# Nanobody replacements against Chlamydomonas prefoldin subunit 1

The target is subunit 1 of prefoldin, a protein-folding co-chaperone, from Chlamydomonas. Its site is a helical surface where nonpolar side chains lie among glutamines and charged residues.

Target sequence: MASEQEEREKAFLELQDRAQTNVDLLRRVLQSERAATVTKQRMELVMAELKAVPDSAPIYQQIGRAYFLEPKAAVLKDGEETIKAATTEAEVCKKKMETLEKKLAETKKEMQELAKAS

Starting nanobody (VHH): EVQLVESGGGLVQPGGSLRLSCAASGFTFSNYIMAWFRQAPGKEREGVSGIFTALSVPYYADSVKGRFTISSDNAKNTVYLQMNSLRPEDTAVYYCARVRRLRILRLSDDDADYWGKGTLVTVSS

This is the structural model for those sequences.
Amino acid sequence: MASEQEEREKAFLELQDRAQTNVDLLRRVLQSERAATVTKQRMELVMAELKAVPDSAPIYQQIGRAYFLEPKAAVLKDGEETIKAATTEAEVCKKKMETLEKKLAETKKEMQELAKAS
Amino acid sequence: EVQLVESGGGLVQPGGSLRLSCAASGFTFSNYIMAWFRQAPGKEREGVSGIFTALSVPYYADSVKGRFTISSDNAKNTVYLQMNSLRPEDTAVYYCARVRRLRILRLSDDDADYWGKGTLVTVSS
């Protein structure tokens, strides 16, 4: 009786903590997905601009706080690799979000059952 | 800065309905349980209802089960309390509160860290 109520309270608090953790993680994964999408879109625009630049024109690429002279072909290759990596990261984040949403739906169901039994 | 602003209180006849709103700002709404408490004249403040906003999991005190419905609109950072079949004993100042952790089966003042100013509900002929 009293220990049964204490066990239900403990279970509910554990589900609540798990839910809060997964909600925080879902938010962070969403932010990462958005950052990857922005990186992809920004680099796509940069790549479109670079394709219009003559091959003989000097191209300086910012690395950290410095600018380095780079061949156009190397800059385009680096840009394509960046787009591919950002696309992959966005897809990984989307799959993580789907998994977390499923876990949260399951936790919701369990919390609802415990709250009703009062 | 955390702010909780209640509205929707008023005078209503027994058997009537009211809908209270609590607009929240200054924090990540989905990380918390939002709750309604009430204090009748000469009585201690008591928990009425709460909701875990991220999952829309509600809690109700026994005295209001079946008559009151709590809900949230997470896009608006707002919690609602639909009060139906009102009785004179529901007369109280109703407070919105933010709760970090909900102890199962009972809302306690000790669970709340921020409070609204309250809105008066009077149920009388």

Numbering is sequential along each chain and follows no antibody scheme. At the start, the binder's CDR1 loop meets target Gln20, Asp24 and Arg27, CDR2 covers the patch around target Ala19, Leu104 and Met111, and CDR3 reaches the region around target Phe12. All structures and outcomes here come from computation, with nothing measured in an assay. Each mutant is made from and compared with the parent sequence, meaning the best design so far.

## L102F

Binder Leu102 in CDR3 rests against target Phe12 and makes a backbone hydrogen bond to target Gln16. With phenylalanine here, the modelled interaction gets weaker, and the parent sequence stays. The mutant cannot be placed reliably on the target, so crowding by the larger ring is only a possible reason.

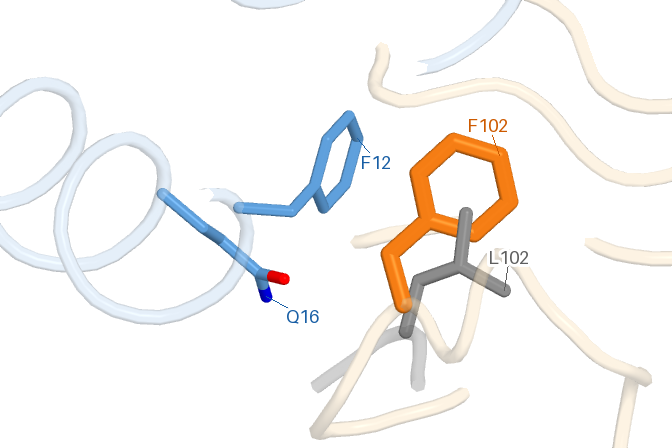
L102F beside target Phe12 and Gln16, with the old side chain gray, the new one orange and target residues blue. Here and below, any dashes link polar atoms that lie close in one sampled model; only those that persist from model to model count as bonds in the text.

## L55Q

In CDR2, binder Leu55 lies against target Leu104 and Lys108, and its backbone hydrogen-bonds to that lysine. Glutamine is predicted to diminish binding greatly and is dropped. No dependable pose emerges, but a polar amide probably suits these hydrocarbon surfaces poorly.

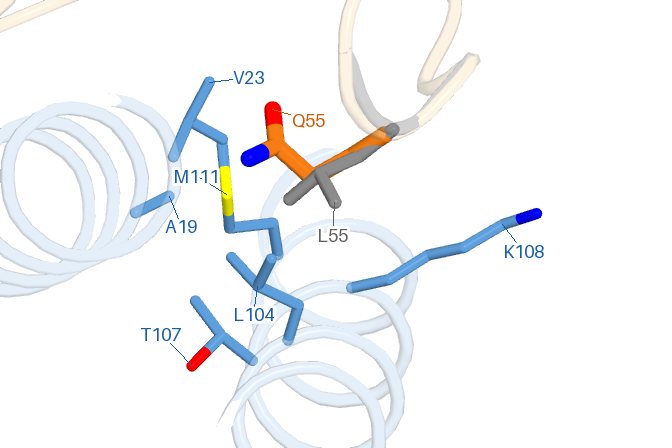
L55Q laid onto the parent's pose, near target Leu104, Lys108 and Met111.

## L55K and R101L

This mutant replaces binder Leu55, the partner of target Leu104 and Lys108, and CDR3 Arg101, which only grazes target Gln16 and Asp17. Predicted affinity decreases sharply, and neither replacement is kept. The new contacts are uncertain. A positive charge beside target Lys108 may be unfavorable, though its effect cannot be separated from that of R101L.

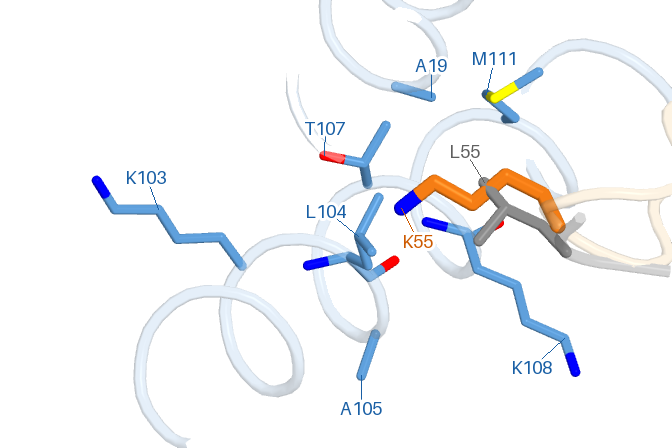
L55K overlaid on the parent's pose, near target Leu104, Thr107 and Lys108.

## A54V, R100Y, R101E and L105W

Binder Ala54 in CDR2 touches target Val23. In CDR3, the Arg100 backbone bonds to target Gln20, Arg101 brushes target Gln16 and Asp17, and Leu105 leans on target Arg8. The modelled interaction gets much weaker, so the set is discarded. There is no trustworthy pose to explain why, although added bulk and a new acid near target Asp17 are both candidates.

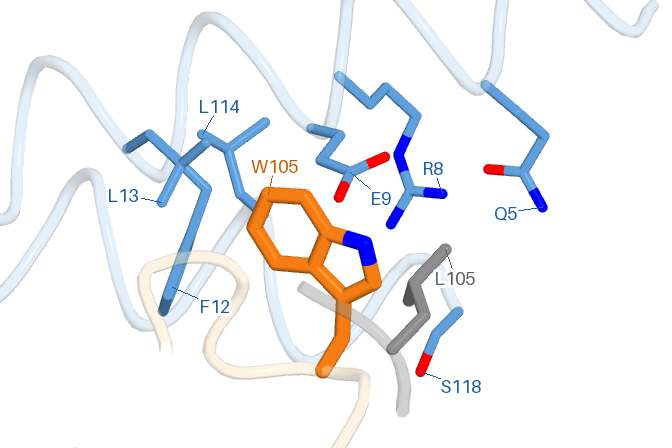
L105W placed on the parent's pose, near target Gln5, Arg8, Glu9 and Phe12.

## F52T, R101H, L102E and R103Y

The ring of binder Phe52 in CDR2 covers target Ala19, Gln20 and Met111. Binder Leu102 meets target Phe12 and Gln16, while the flanking Arg101 and Arg103 make only glancing contact. Together the replacements are predicted to diminish binding severely, and none is retained. The binder's position is unresolved. Losing hydrophobic packing in two loops at once is a plausible cause.

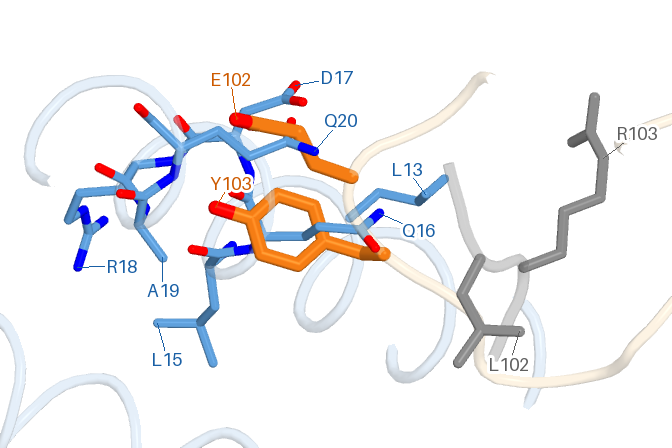
L102E and R103Y laid onto the parent's pose, near target Leu13, Gln16 and Asp17.

## F52V, S56L, R100F and L102F

Here binder Phe52 gives up the ring that meets target Ala19, Gln20 and Met111. Also replaced are binder Ser56, with no stable contact, Arg100, bonded to target Gln20, and Leu102, next to target Phe12. A large decrease in predicted affinity leaves the parent sequence in place. No clear pose results. All the new residues are nonpolar, which suggests that hydrophobicity cannot substitute for a matching shape.

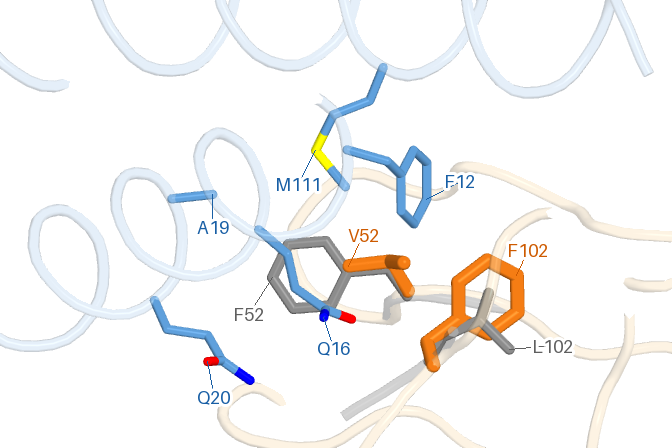
L102F and F52V overlaid on the parent's pose, with target Phe12, Gln16, Ala19, Gln20 and Met111.

## L102I, R103W, I104A and L105I

These replacements span a continuous stretch of CDR3. Binder Leu102 touches target Phe12, Arg103 skims target Glu9, Ile104 nestles among target Arg8, Glu9, Phe12 and Leu114, and Leu105 meets target Arg8. The modelled interaction becomes far weaker, and the mutant is set aside. Its contacts cannot be assigned. Trimming binder Ile104 could leave a gap, but the other replacements may matter too.

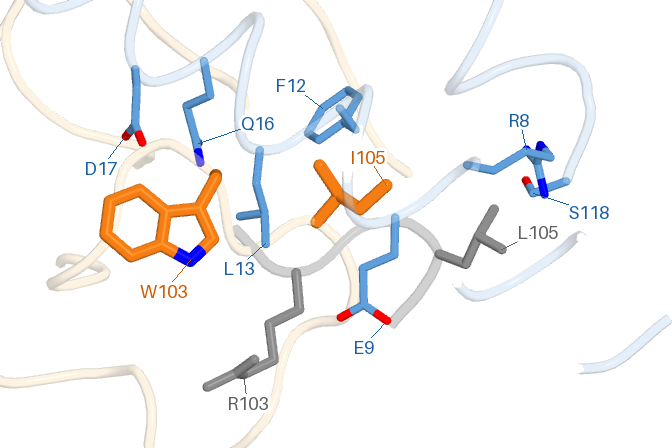
R103W and L105I placed on the parent's pose, near target Arg8, Glu9, Phe12 and Leu13.

## S56D and S108D

Neither binder Ser56 in CDR2 nor binder Ser108 in CDR3 touches the target consistently. With aspartate at both, predicted affinity increases, and this mutant becomes the parent sequence.

Binder Asp56 lightly touches target Lys108, while binder Asp108 has no lasting contact. Elsewhere, binder Asn31 gains packing with target Gln20 and a hydrogen bond to its backbone, and binder Phe52 gains contact with target Gln16. Attraction between Asp56 and the target lysine may help, but neither replacement is tested alone.

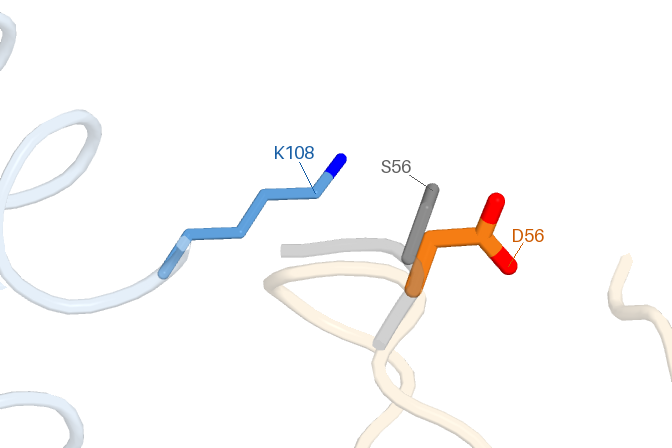
S56D beside target Lys108.

## N31Y and I104Y

Binder Asn31 in CDR1 hydrogen-bonds to target Gln20 and Asp24 and touches target Val23. Binder Ile104 now sits among target Arg8, Glu9, Phe12 and Ala115, with a backbone bond to that glutamate. The tyrosines are predicted to diminish binding greatly and are not kept. No reliable arrangement is found, perhaps because one or both rings are too large for these closely surrounded positions.

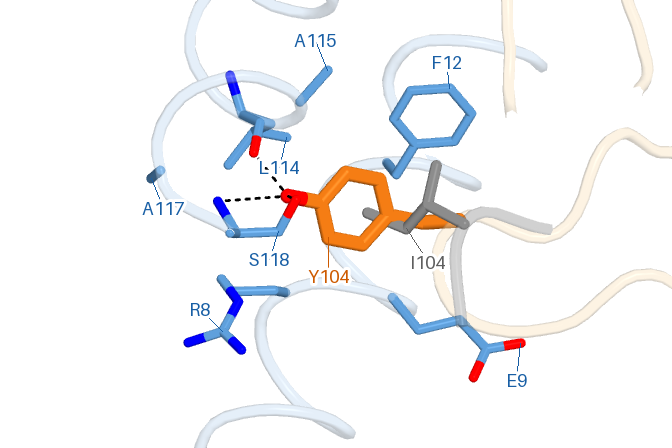
I104Y near target Arg8, Glu9, Phe12, Leu114 and Ala115.

## A54Y and L55W

Aromatic residues replace binder Ala54, which touches target Val23, and binder Leu55, which touches target Leu104 and Lys108. The modelled interaction gets much weaker, and the parent sequence stands. The pose is uncertain, but adjacent large rings could prevent CDR2 from settling against the helices.

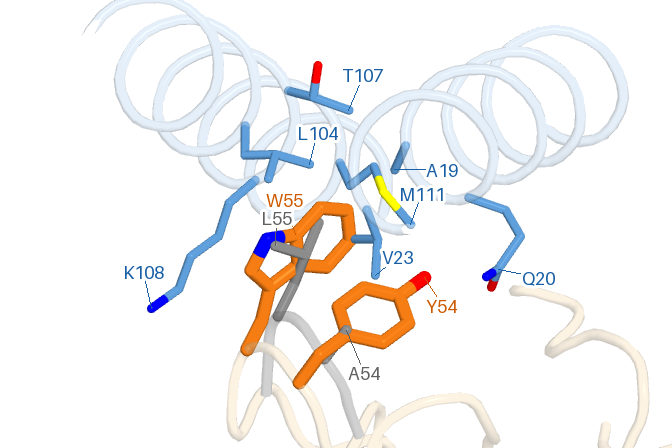
L55W and A54Y near target Val23, Leu104, Lys108 and Met111.

## T53V

Binder Thr53 in CDR2 has no persistent target contact, and valine exchanges its hydroxyl for a methyl group. Predicted affinity is essentially unchanged, so the parent sequence is retained. Val53 also stays off the target. Binder Asn31 loses its packing with target Gln20 and Val23 and its bond to the Gln20 backbone, apparently at little cost.

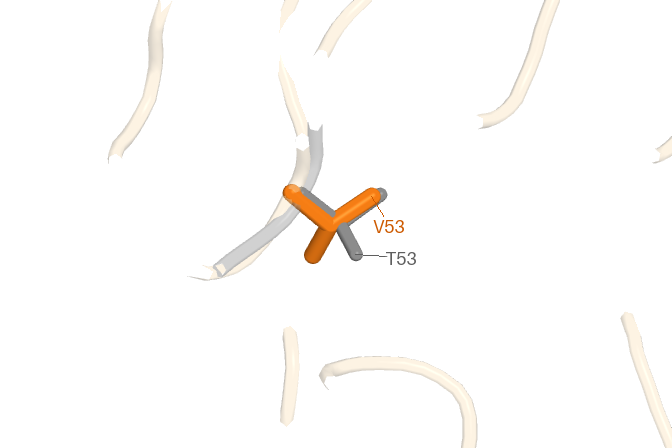
T53V, with no target residue close enough to be drawn.

## L102M

Flexible, unbranched methionine replaces binder Leu102, the neighbor of target Phe12 and Gln16. Predicted affinity decreases, and leucine stays. Met102 keeps the backbone bond to target Gln16 but no longer packs against target Phe12. Binder Val57 also loses that ring, and binder Asn31 loses contacts with target Gln20, although binder Ile104 gains target Leu114. Taken with L102F, this suggests that leucine's particular shape matters here.

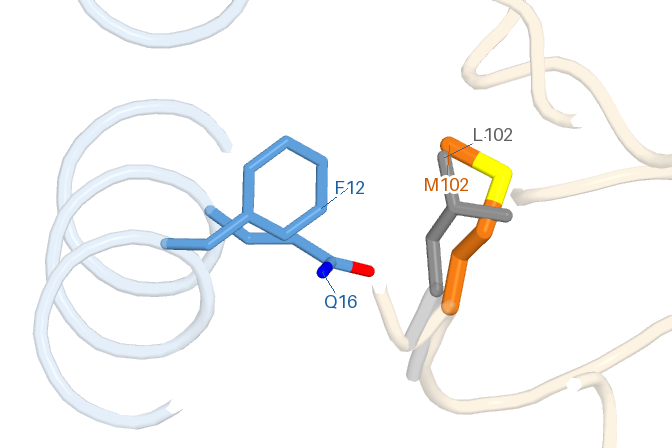
L102M beside target Phe12 and Gln16.

## D109A

Binder Asp109 in CDR3 makes no regular contact with the target. Alanine here is predicted to boost binding and joins S56D and S108D in the parent sequence. Ala109 makes no regular contact either, while binder Ile104 gains packing with target Leu114. That gain also appears with L102M, so the contacts do not explain the result. An indirect effect on loop shape is possible.

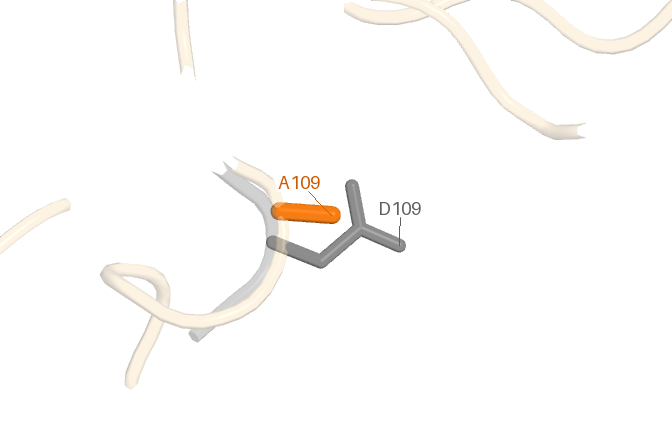
D109A, with no target residue near enough to show.

## L55Q

In the current parent sequence, binder Leu55 still lies against target Leu104 and Lys108. On replacement with glutamine, the modelled interaction again gets far weaker, and leucine is retained. Once more there is no dependable pose, which suggests that the accumulated replacements have not eased the need for nonpolar packing here.

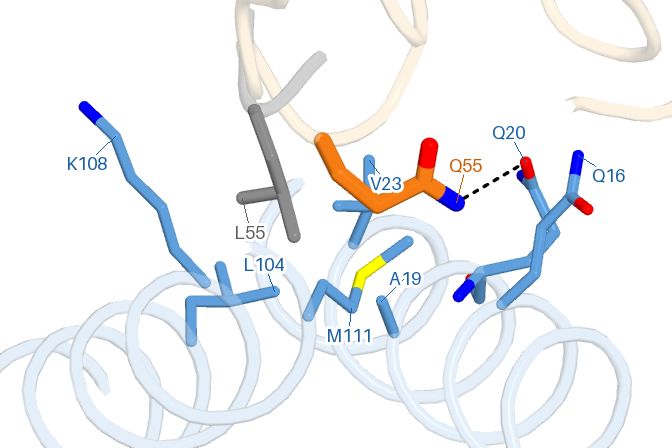
L55Q among target Ala19, Val23, Leu104, Lys108 and Met111.

## I33L, L55V, L102F and I104N

This mutant alters all three loops. Binder Ile33 touches target Gln16, Leu55 meets target Leu104 and Lys108, Leu102 meets target Phe12, and Ile104 fits among target Arg8, Glu9, Phe12, Leu114 and Ala115. Predicted affinity decreases steeply, and the set is rejected. The new contacts are unresolved. L102F is unfavorable alone in the starting design, and polar asparagine in place of Ile104 may add to the loss.

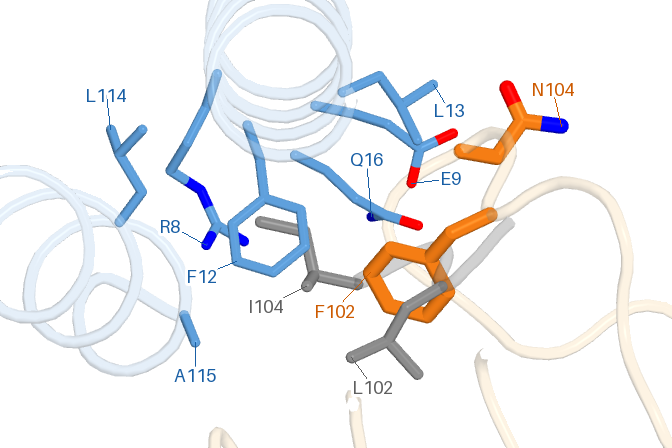
I104N and L102F laid onto the parent's pose, near target Glu9, Phe12, Gln16 and Leu114.

## F29V, I33V, T53V and R106G

Binder Phe29 in CDR1 and Thr53 in CDR2 lack stable target contacts. Binder Ile33 rests on target Gln16, and Arg106 in CDR3 just reaches target Glu9. The modelled interaction gets stronger, and all four replacements enter the parent sequence.

Binder Val33 only grazes target Gln16, and Val29, Val53 and Gly106 have no consistent contact. Binder Asn31 loses its bonds and packing with target Gln20. These changes do not account for the gain. Smaller side chains and a flexible glycine might let the loops settle differently, but no single replacement can be credited.

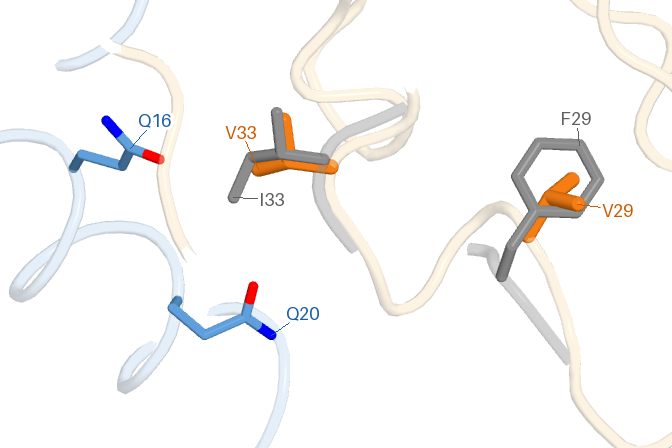
I33V and F29V with target Gln16 and Gln20.

## L105Q

Binder Leu105 now lies against target Gln5 and Glu9, with a backbone hydrogen bond to the glutamate. Glutamine is predicted to diminish binding sharply and is not adopted. Gln105 only brushes those residues, and the backbone bond is gone. Binder Val57 loses target Phe12 and Met111, binder Ile104 trades target Ala115 for Leu114, and binder Asn31 regains a backbone bond to target Gln20. Leucine's packing probably helps hold CDR3 in place, with consequences across the interface.

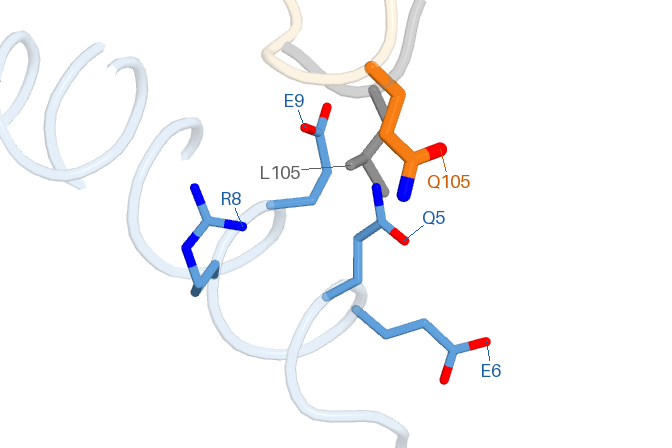
L105Q near target Gln5, Glu6, Arg8 and Glu9.

## N31M and L105H

Binder Asn31 now hydrogen-bonds to target Arg27, while binder Leu105 holds its contacts with target Gln5 and Glu9. With both replaced, predicted affinity decreases greatly, and the parent sequence remains.

Binder Met31 lies against target Val23, Asp24 and Arg27 and makes a backbone bond to target Gln20. Binder His105 hydrogen-bonds to target Gln5 but lacks leucine's packing and backbone bond. Despite some new contacts elsewhere, binder Val57 and Leu102 both lose target Phe12, and Val57 loses target Met111. The resemblance to L105Q points toward L105H, although N31M may contribute.

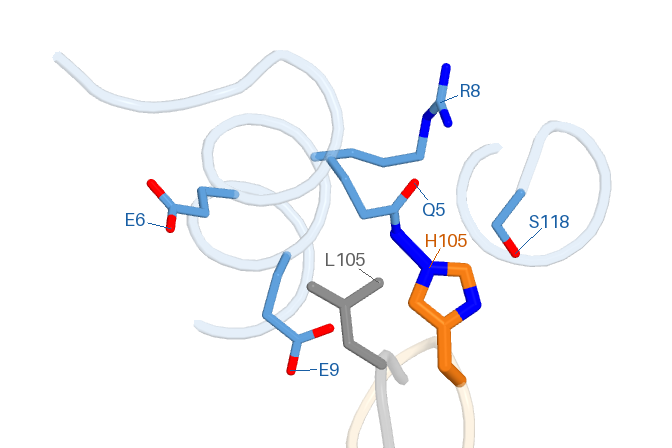
L105H near target Gln5, Arg8, Glu9 and Ser118.

## The design with F29V, I33V, T53V, S56D, R106G, S108D and D109A

The best design overall carries these seven replacements. Its modelled interaction is far stronger than that of the starting nanobody, and its interface is predicted with moderate confidence.

Final sequence: EVQLVESGGGLVQPGGSLRLSCAASGFTVSNYVMAWFRQAPGKEREGVSGIFVALDVPYYADSVKGRFTISSDNAKNTVYLQMNSLRPEDTAVYYCARVRRLRILGLDADDADYWGKGTLVTVSS

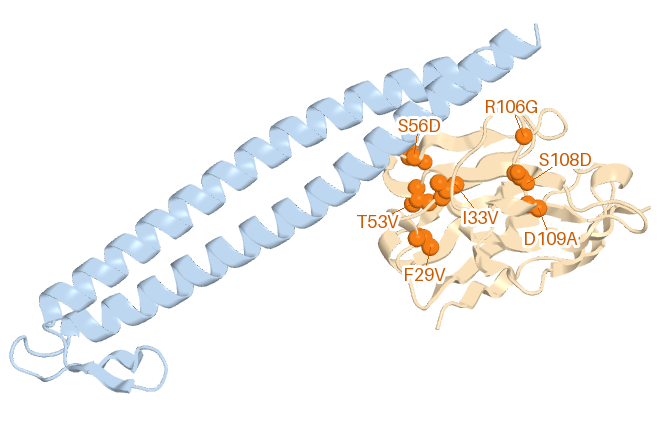
The whole final complex, with the target pale blue, the binder pale orange and side chains that differ from the start as orange spheres.

## What this target wants from a binder

The predictions favor closely fitted nonpolar side chains in CDR2 and CDR3. In CDR2, aromatic Phe52 covers target Gln16, Ala19, Gln20 and Met111, small Ala54 meets target Val23, Leu55 meets target Leu104 and Lys108, and Val57 spans target Phe12 and Met111. In CDR3, branched Leu102 and Ile104 share target Phe12, and Leu105 lies on target Gln5 and Glu9. Single replacements support leucine at binder positions 55, 102 and 105. The evidence for positions 52, 54 and 104 comes from combined replacements, and position 57 is untested.

Polar contacts surround this packing. The CDR3 backbone bonds to target Glu9 and Gln16, binder Arg103 forms a salt bridge with target Glu9, and binder Asn31 bonds to target Arg27.

The predictions disfavor polar residues at binder positions 55 and 105, phenylalanine or methionine at 102, and combinations that put larger rings at packed positions. They favor keeping the nonpolar core intact and varying the loop residues around it, including those with little or no contact with the target.